# A minibinder against a SnoaL-like protein, swap by swap

The surface covered by this binder, on a SnoaL-like domain-containing protein from Streptomyces, spanned helices, strands and loops, with nonpolar and aromatic side chains lying among charged ones. The 66-residue minibinder met it with two helices and the loop between them. All structures and binding effects described here came from computational prediction, not from laboratory measurement.

Target sequence: MSDGSGSEAQAGTITAWITSATEKDVGKFLSCFTEDVVDEDVPTGRVLRGHGELAAEFTAWVGAVPDCTRQERSRLVSGDRASVEWAVTGTLRHAFGKLDFPQALGRSFAYPGVAFLEFAPDGRIRRVKTYWDLTRLLFQLGLLTADSVGRTA

Starting binder sequence: SRREERRRRKERILELYEELLEMLEQKIKEREESGDNDPEFPFIIRNYRRNYMIIARAYERLRRED

Co-folded model of the target and the binder:
């Protein structure tokens, strides 16, 4: 088990990371990460490197989903690693990257996910790997439907 | 016109599916070729393949609609 000050820093970082999304506070968000952070979104294979790319993505997301909330469901911290289960909700109000479809605007979504974190010695996050269900989001946005995937009675 | 808007919407959705399928196909190929020792590798690959299958099916059905 790490010393108490290391564990407290990591716990504080996780809390700040989760709450920054709901608060839409890019400065608080970036403060959670080392400058050389690598953030992988497993469902899409997208990888963001460093504060610049993270800031751009965060800013685009909170602009597109202004009512986004992110709730922690559980955490497990061990050594320089953690796992965090979360749930996100929101409504797509503006285009977000490739999600640029009028029929998706105004649609609400809710999905769980899990992130695996690696910490630097100062308690900041140096690596994130995130798992969630891409097709679930596409269904919620009306970009996939039961008819499009051949659902049968 | 409403007809023209529906056709344009269909074309844009097909384009999204194509981009996602290409991305997933590339990620599957990369993971299969790397010999990755990540203990989560089978789950990651299964996730990519599941998403690919769902989107590919939707693509073929939508492409054939008039």
């Amino acid at each position: 088990m790490s010393d108490g000050s290391g564990s407290e820093a990591q716990a504080g970082t996780i809390t700040a990371w989760i709450t920054s999304a709901t608060e839409k506070d890019v400065g608080k968000f970036l403060s959670c990460f080392t400058e050389d952070v690598v953030d992988e979104d497993v469902p899409t294979g997208r990888v963001l490197r460093g504060h610049g790319e993270l800031a751009a993505e965060f800013t685009a997301w909170v602009g597109a989903v202004p009512d986004c909330t992110r709730q922690e469901r559980s955490r497990l911290v061990s050594g320089d690693r953690a796992s965090v289960e979360w749930a996100v909700t929101g409504t797509l109000r503006h285009a977000f990257g490739k999600l640029d479809f009028p029929q998706a605007l105004g649609r609400s979504f809710a999905y769980p996910g899990v992130a695996f974190l690696e910490f630097a010695p100062d308690g900041r996050i140096r690596r994130v790997k995130t798992y969630w269900d891409l097709t679930r989001l596409l269904f919620q946005l009306g970009l996939l439907t039961a008819d499009s995937v051949g659902r049968t009675a | 016109s409403r007809r023209e808007e529906r056709r344009r919407r269909k074309e844009r959705i097909l384009e999204l599916y194509e981009e996602l399928l290409e991305m997933l196909e590339q990620k599957i190929k990369e993971r299969e070729e790397s010999g990755d020792n990540d203990p989560e590798f089978p789950f990651i690959i299964r996730n990519y393949r599941r998403n690919y299958m769902i989107i590919a099916r939707a693509y073929e059905r939508l492409r054939r609609e008039d």

Each round applied one or more swaps to the current lead, meaning the best design so far, and only an improvement replaced it. Target residues are labelled as such; all others belong to the binder.

## Round 1

With Leu20 to Met, Ile44 to Val and Ala58 to Glu in place, the binder was predicted to match the starting design, which remained the current lead. On helix 1, Met20 settled against target Leu134 and Leu138, where leucine had only grazed the latter. On helix 2, Val44 kept isoleucine's partners, while Glu58 gave up a backbone hydrogen bond with target Ser148 and lay against target Leu144 and Ala146. Gains and losses may have cancelled.

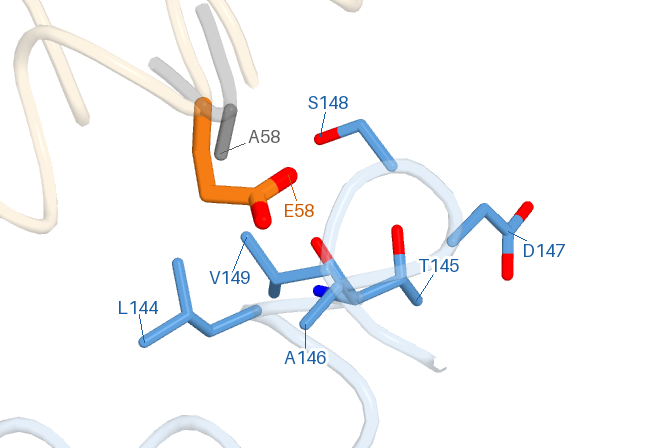
Ala58 to Glu, with the old side chain gray, the new one orange and target residues, including Leu144, Ala146 and Ser148, blue. These views use one predicted model apiece and draw its polar contacts as dashes; the text counts only contacts that most of the models share.

## Round 2

Glu19 to Asp and Arg61 to Ser left the modelled interaction undisturbed. The shorter Asp19 lost the salt bridge to target Lys98. Near the end of helix 2, Ser61 kept the hydrogen bond to the backbone of target Asp147 but no longer reached target Val149 or Gly150. The lost contacts seemed dispensable.

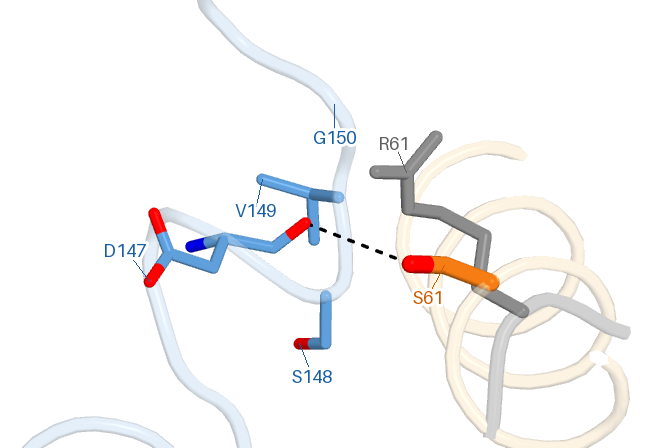
Arg61 to Ser beside target Asp147 through Gly150.

## Round 3

Given Ile13 to Ser and Glu19 to Gln, the binder was expected to bind worse than the current lead. Ile13 had rested against target Phe101, and Glu19 had paired with target Lys98. The variant could not be placed reliably, leaving its contacts unknown. Since round 2 had tolerated losing that salt bridge, the small, polar serine facing an aromatic ring was the likelier cause.

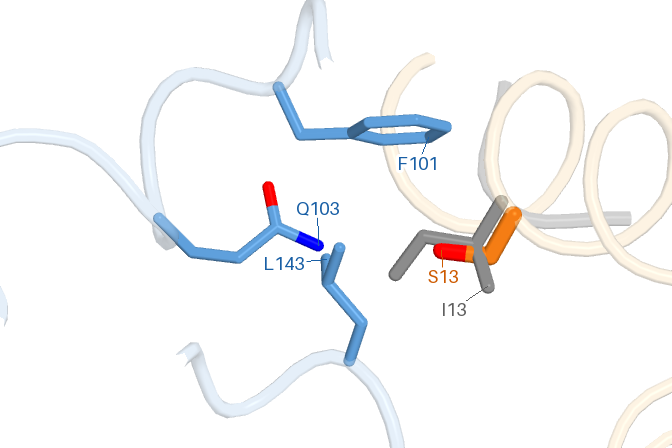
Ile13 to Ser near target Phe101, Gln103 and Leu143.

## Round 4

Swapping Glu19 to Gln, Phe43 to Asp and Asn51 to Tyr left a weaker predicted binder, with no dependable model of the complex. On helix 2, Phe43 had leaned on target Tyr131 and Asn51 on target Thr135. Replacing an aromatic contact with a charge could have hurt, as could a bulky ring at position 51, but the effects were not separable.

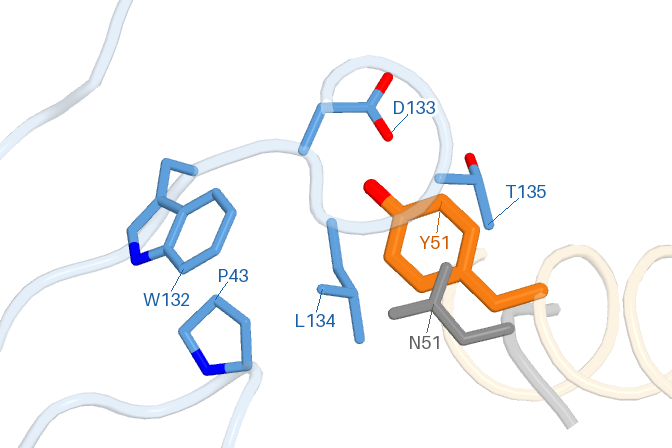
Asn51 to Tyr with target Pro43 and Trp132 through Thr135.

## Round 5

The interaction made by the variant with Tyr17 to Trp, Ile44 to Tyr and Ile54 to Phe lost computed strength against the current lead. Tyr17 had hydrogen-bonded to the backbone of target Leu143, Ile44 had touched target Val42 and Tyr131, and Ile54 had met target Thr135. Every replacement was larger, so crowding was plausible, though no trustworthy structure emerged to show it.

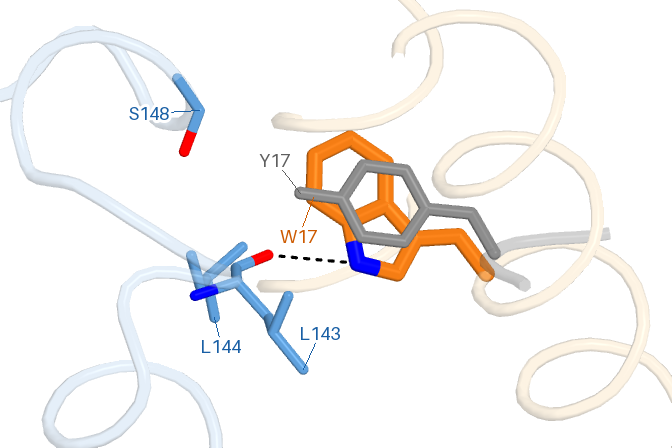
Tyr17 to Trp beside target Leu143, Leu144 and Ser148.

## Round 6

Once Arg12 to Lys was made, the binder was predicted to grip about as tightly as the current lead. Lys12 preserved the hydrogen bond to the backbone of target Asp100 and the contact with target Phe101, although nearby Arg9 slipped off target Gln103. Either long, positive side chain apparently suited this target loop.

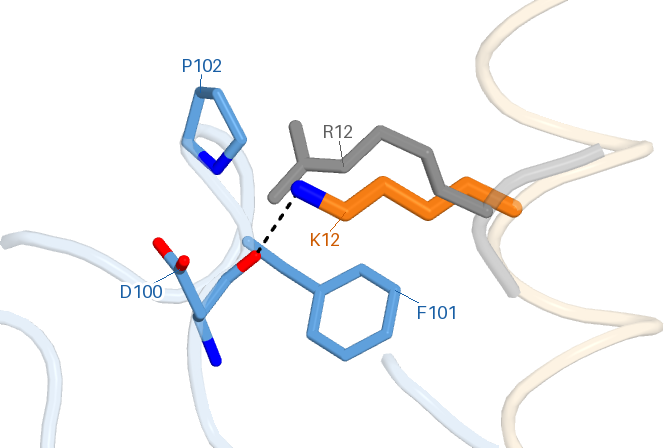
Arg12 to Lys beside target Asp100, Phe101 and Pro102.

## Round 7

With Arg9 to Thr, Glu40 to Gly and Tyr48 to Phe, the binder equalled the current lead in the predictions. Thr9 only brushed target Gln103, and Gly40 lost both a salt bridge to target Lys129 and a hydrogen bond to target Tyr131. Phe48 still covered target Val42, suggesting that the ring sufficed for this contact without its hydroxyl.

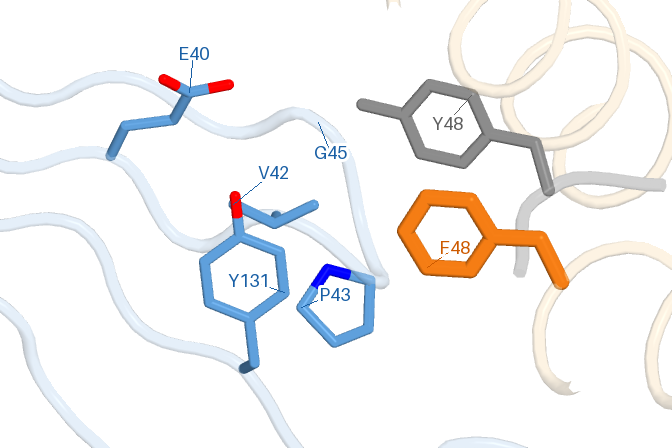
Tyr48 to Phe near target Val42, Pro43 and Tyr131.

## Round 8

After Arg57 to Ala and Arg61 to Ala, the computed interaction was essentially unchanged. Ala57 scarcely reached target Val149, against which arginine had lain. Ala61 lost the hydrogen bond to target Asp147 but touched target Ser148 and Arg151. The long side chains at this end of helix 2 appeared to contribute little.

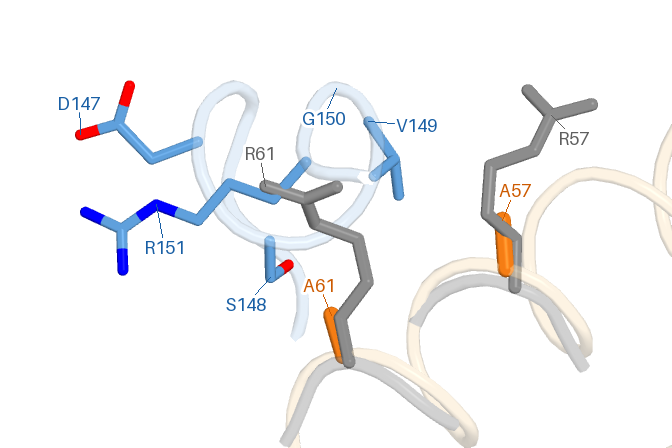
Arg57 to Ala and Arg61 to Ala along target Asp147 through Arg151.

## Round 9

When given Leu16 to Thr, Arg31 to Val and Ala58 to Thr, the binder was expected to bind far worse. Leu16 had contacted target Phe101, Arg31 had formed a salt bridge with target Glu40, and Ala58 had sat against target Ser148. The new arrangement was too uncertain to read. All the replacements branch at the beta carbon, which helices tend to disfavor, so a less stable fold may have compounded any lost contacts.

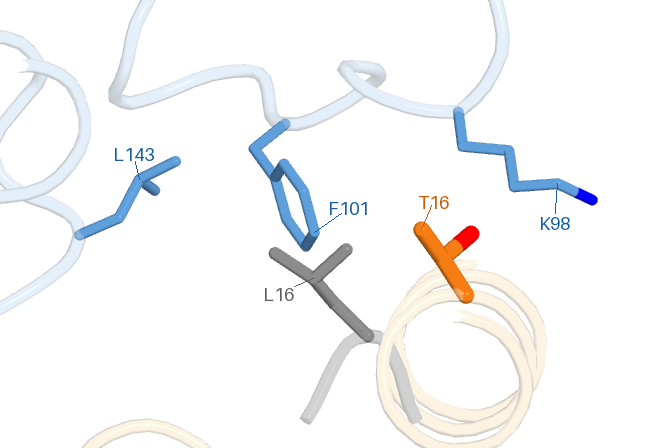
Leu16 to Thr among target Lys98, Phe101 and Leu143.

## Round 10

Swapping Glu19 to Pro, Lys27 to Gly and Arg50 to Asp weakened predicted binding and left the binder's placement unresolved. Proline and glycine may have destabilized helix 1, where the old residues had engaged target Lys98 and Gly45. Asp50 also put a negative charge where arginine had paired with target Asp133, inviting repulsion.

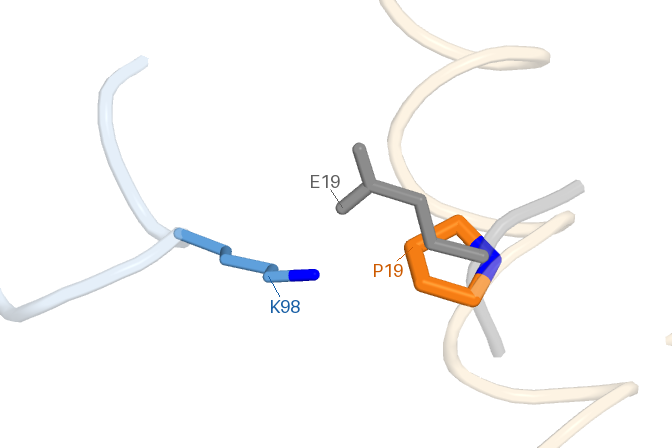
Glu19 to Pro opposite target Lys98.

## Round 11

The variant carrying Leu20 to Ser, Arg31 to Lys and Ile54 to Met lost modelled binding strength relative to the current lead. Leu20 had grazed target Leu138, Arg31 had paired with target Glu40, and Ile54 had rested on target Thr135. Serine may have removed useful nonpolar bulk, but without a reliable new structure the contacts could not explain the decline.

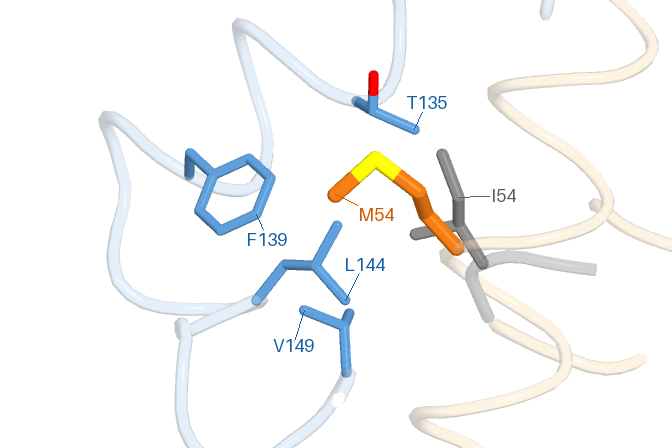
Ile54 to Met near target Thr135, Phe139, Leu144 and Val149.

## Round 12

Once Arg61 to Lys was made, the expected grip was about that of the current lead. Lys61 lay against target Asp147 and Ser148 without arginine's hydrogen bond, while Ile54 picked up target Val149. Together with serine and alanine earlier, this marked position 61 as permissive.

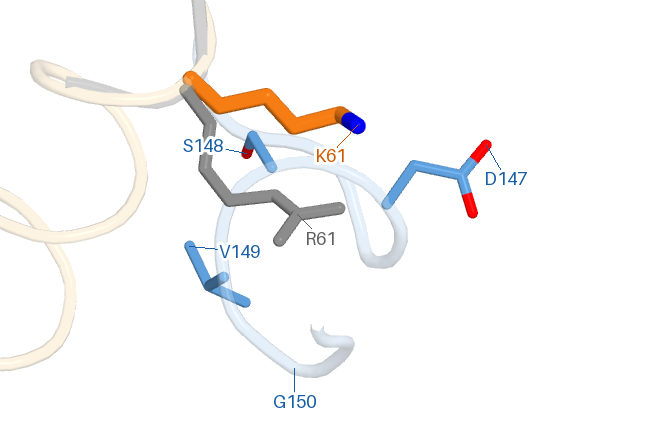
Arg61 to Lys beside target Asp147 through Gly150.

## Round 13

With Arg2 to Glu, Arg12 to Lys and Arg57 to Ala in place, the binder was computed to match the current lead, still the starting design. Position 2 made no lasting target contact with either charge. Lys12 added a salt bridge to target Asp100, while positions 57 and 61 let go of target Val149. The extra charge pair brought no evident net benefit, perhaps because water competes well for surface charges.

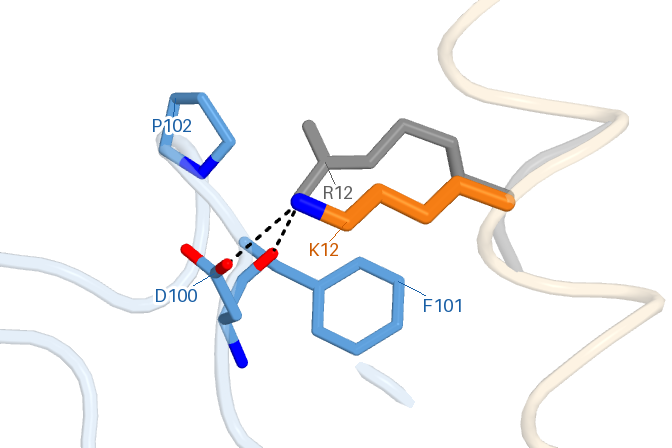
Arg12 to Lys with target Asp100, Phe101 and Pro102.

## Round 14

Due to Leu16 to Phe and Asn51 to Gln, the predicted interaction was reinforced, and both swaps entered the current lead. Leu16 had lain against target Phe101; Phe16 kept that partner and also reached target Lys98 and Leu138. Gln51 touched target Thr135, as asparagine had. The contacts suggested that the broader ring filled a largely nonpolar patch better, although neither swap was tested alone.

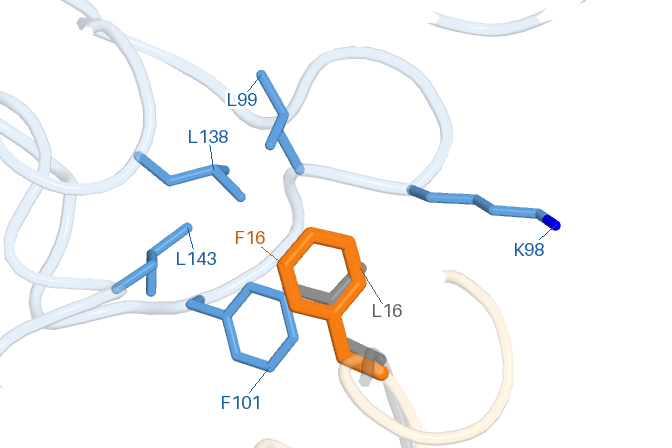
Leu16 to Phe among target Lys98, Phe101 and Leu138.

## Round 15

Given Phe43 to Met, Arg50 to Tyr and Ala58 to Gly, the binder was predicted to bind worse than the current lead. In that lead's model, Phe43 and Arg50 no longer held the target consistently. Met43 did not either, Tyr50 only skimmed target Asp133 and Thr135, and position 58 grazed target Leu144 before and after. These contacts explained little; glycine may have loosened helix 2.

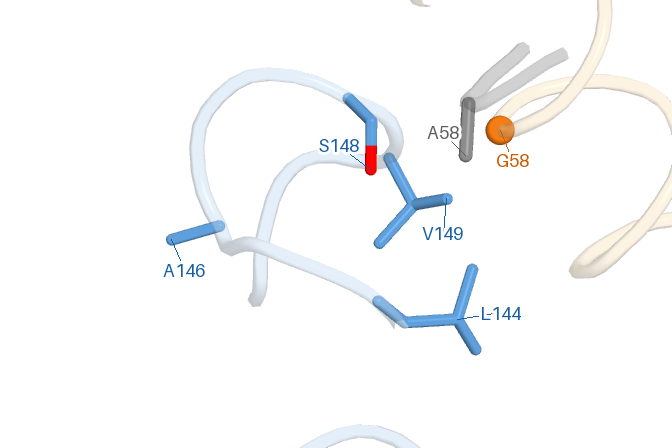
Ala58 to Gly near target Leu144, Ala146 and Ser148.

## Round 16

Swapping Ile13 to Gln, Phe43 to Met and Arg50 to Tyr left a far weaker predicted binder whose position on the target was uncertain. The latter two swaps had also appeared in round 15's smaller decline, casting suspicion on Gln13. As in round 3, a polar residue had replaced the isoleucine against target Phe101, though again in company with other changes.

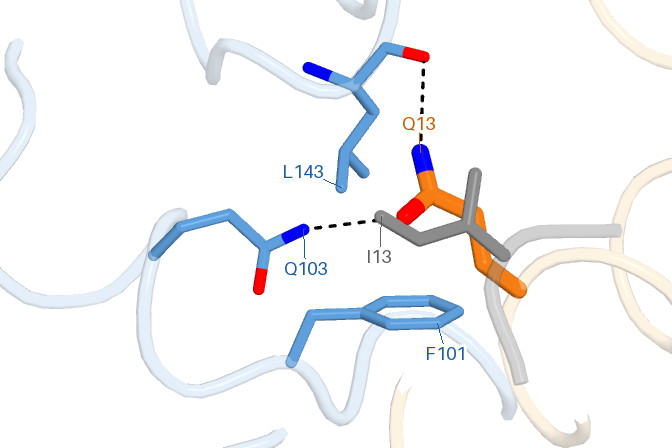
Ile13 to Gln near target Phe101, Gln103 and Leu143.

## Round 17

The interaction made by the variant with Glu40 to Gly, Phe41 to Tyr and Ile44 to Ala gained computed strength, and this variant became the current lead. Its contacts did not explain why. Gly40 and Ala44 lost touch with target Tyr131, and Tyr41 merely brushed that residue, whereas Phe41 had rested on target Phe116. Smaller residues at 40 and 44 may have let the start of helix 2 settle better beside the target's strands.

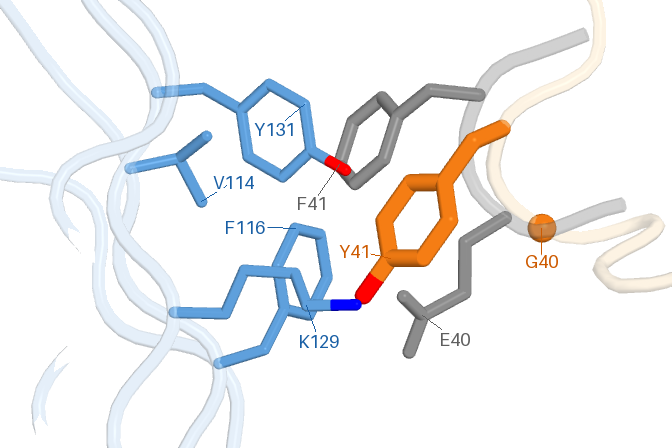
Phe41 to Tyr and Glu40 to Gly near target Phe116, Lys129 and Tyr131.

## Round 18

Once Asn47 to Leu was made, the binder was predicted to grip far more tightly than the current lead, and the swap was carried forward. Asn47, on helix 2, had lacked a consistent target partner. Leu47 nestled against target Pro43, and Gln51, a helical turn away, now touched that proline too. This swap stood alone, so the gain was its own, probably because leucine's hydrocarbon suited the nonpolar proline ring better than an amide did.

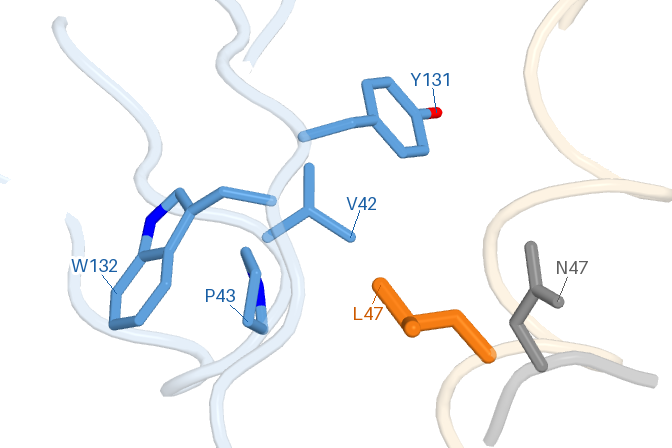
Asn47 to Leu among target Val42, Pro43, Tyr131 and Trp132.

## Round 19

With Leu24 to Ala, Lys27 to Phe and Leu47 to Trp in place, the binder fell far short of the current lead in the predictions. Ala24 lost a light touch on target Pro43, and Phe27 barely reached target Gly45, where lysine had rested. Trp47 kept target Pro43 and spread across target Tyr131, Trp132 and Asp133, but Gln51 lost its hydrogen bond to the backbone of target Leu134 and its contact with target Thr135. The large ring may have displaced its neighbors, although the helix 1 swaps could also have been responsible. New contacts did not guarantee a better design.

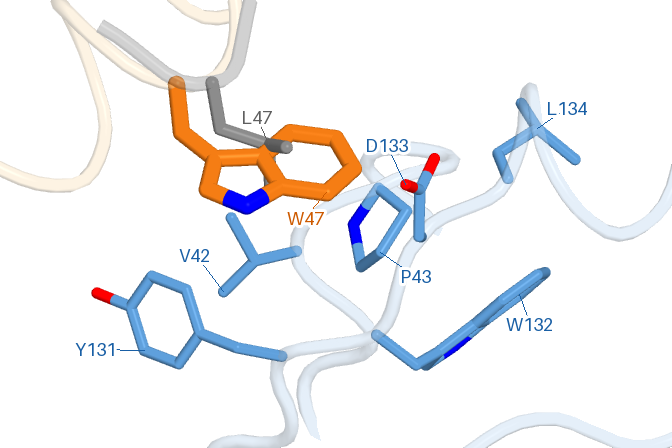
Leu47 to Trp among target Pro43 and Tyr131 through Leu134.

## The final design and what the target favored

The best design overall came from round 18 and was predicted to bind far better than the start. It carried Leu16 to Phe, Glu40 to Gly, Phe41 to Tyr, Ile44 to Ala, Asn47 to Leu and Asn51 to Gln, and its interface was modelled with confidence.

Final binder sequence: SRREERRRRKERILEFYEELLEMLEQKIKEREESGDNDPGYPFAIRLYRRQYMIIARAYERLRRED

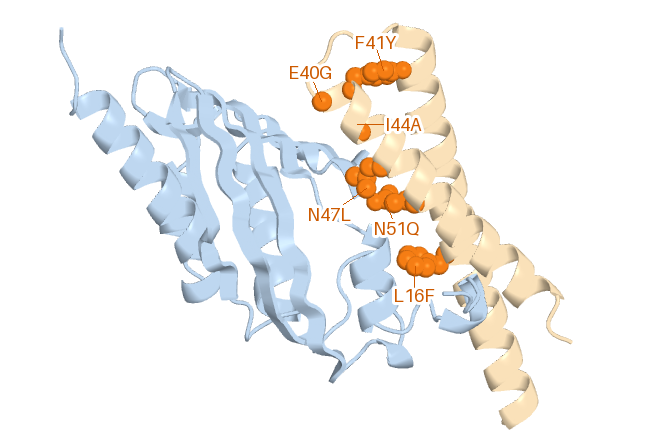
The whole final complex, with the target pale blue, the binder pale orange and side chains that differ from the start as orange spheres.

The predictions favored well-fitted nonpolar side chains at two patches. On helix 1, Ile13 and the aromatic Phe16 covered target Phe101, with Tyr17 alongside at target Leu143 and Leu144. On helix 2, a medium-sized hydrophobic residue, Leu47, met target Pro43 and had the clearest individual support. Around it, Tyr48 covered target Val42 and Pro43, Phe43 again met target Tyr131, and Ile54 and Ile55 lay against target Thr135. Gln51 supplied an amide that bonded to the backbones of target Pro43 and Leu134. Small residues at 40 and 44 were favored as a set with Tyr41.

Charged positions allowed more latitude. Arg31 and Asp38 retained salt bridges to target Glu40 and Lys129, but position 12 accepted lysine, 19 accepted aspartate, and 57 and 61 accepted alanine. Although every loss involved combined swaps, the predictions argued against polar residues at 13 and 16, excess bulk at 47, an acid facing target Asp133, and proline or glycine well inside either helix.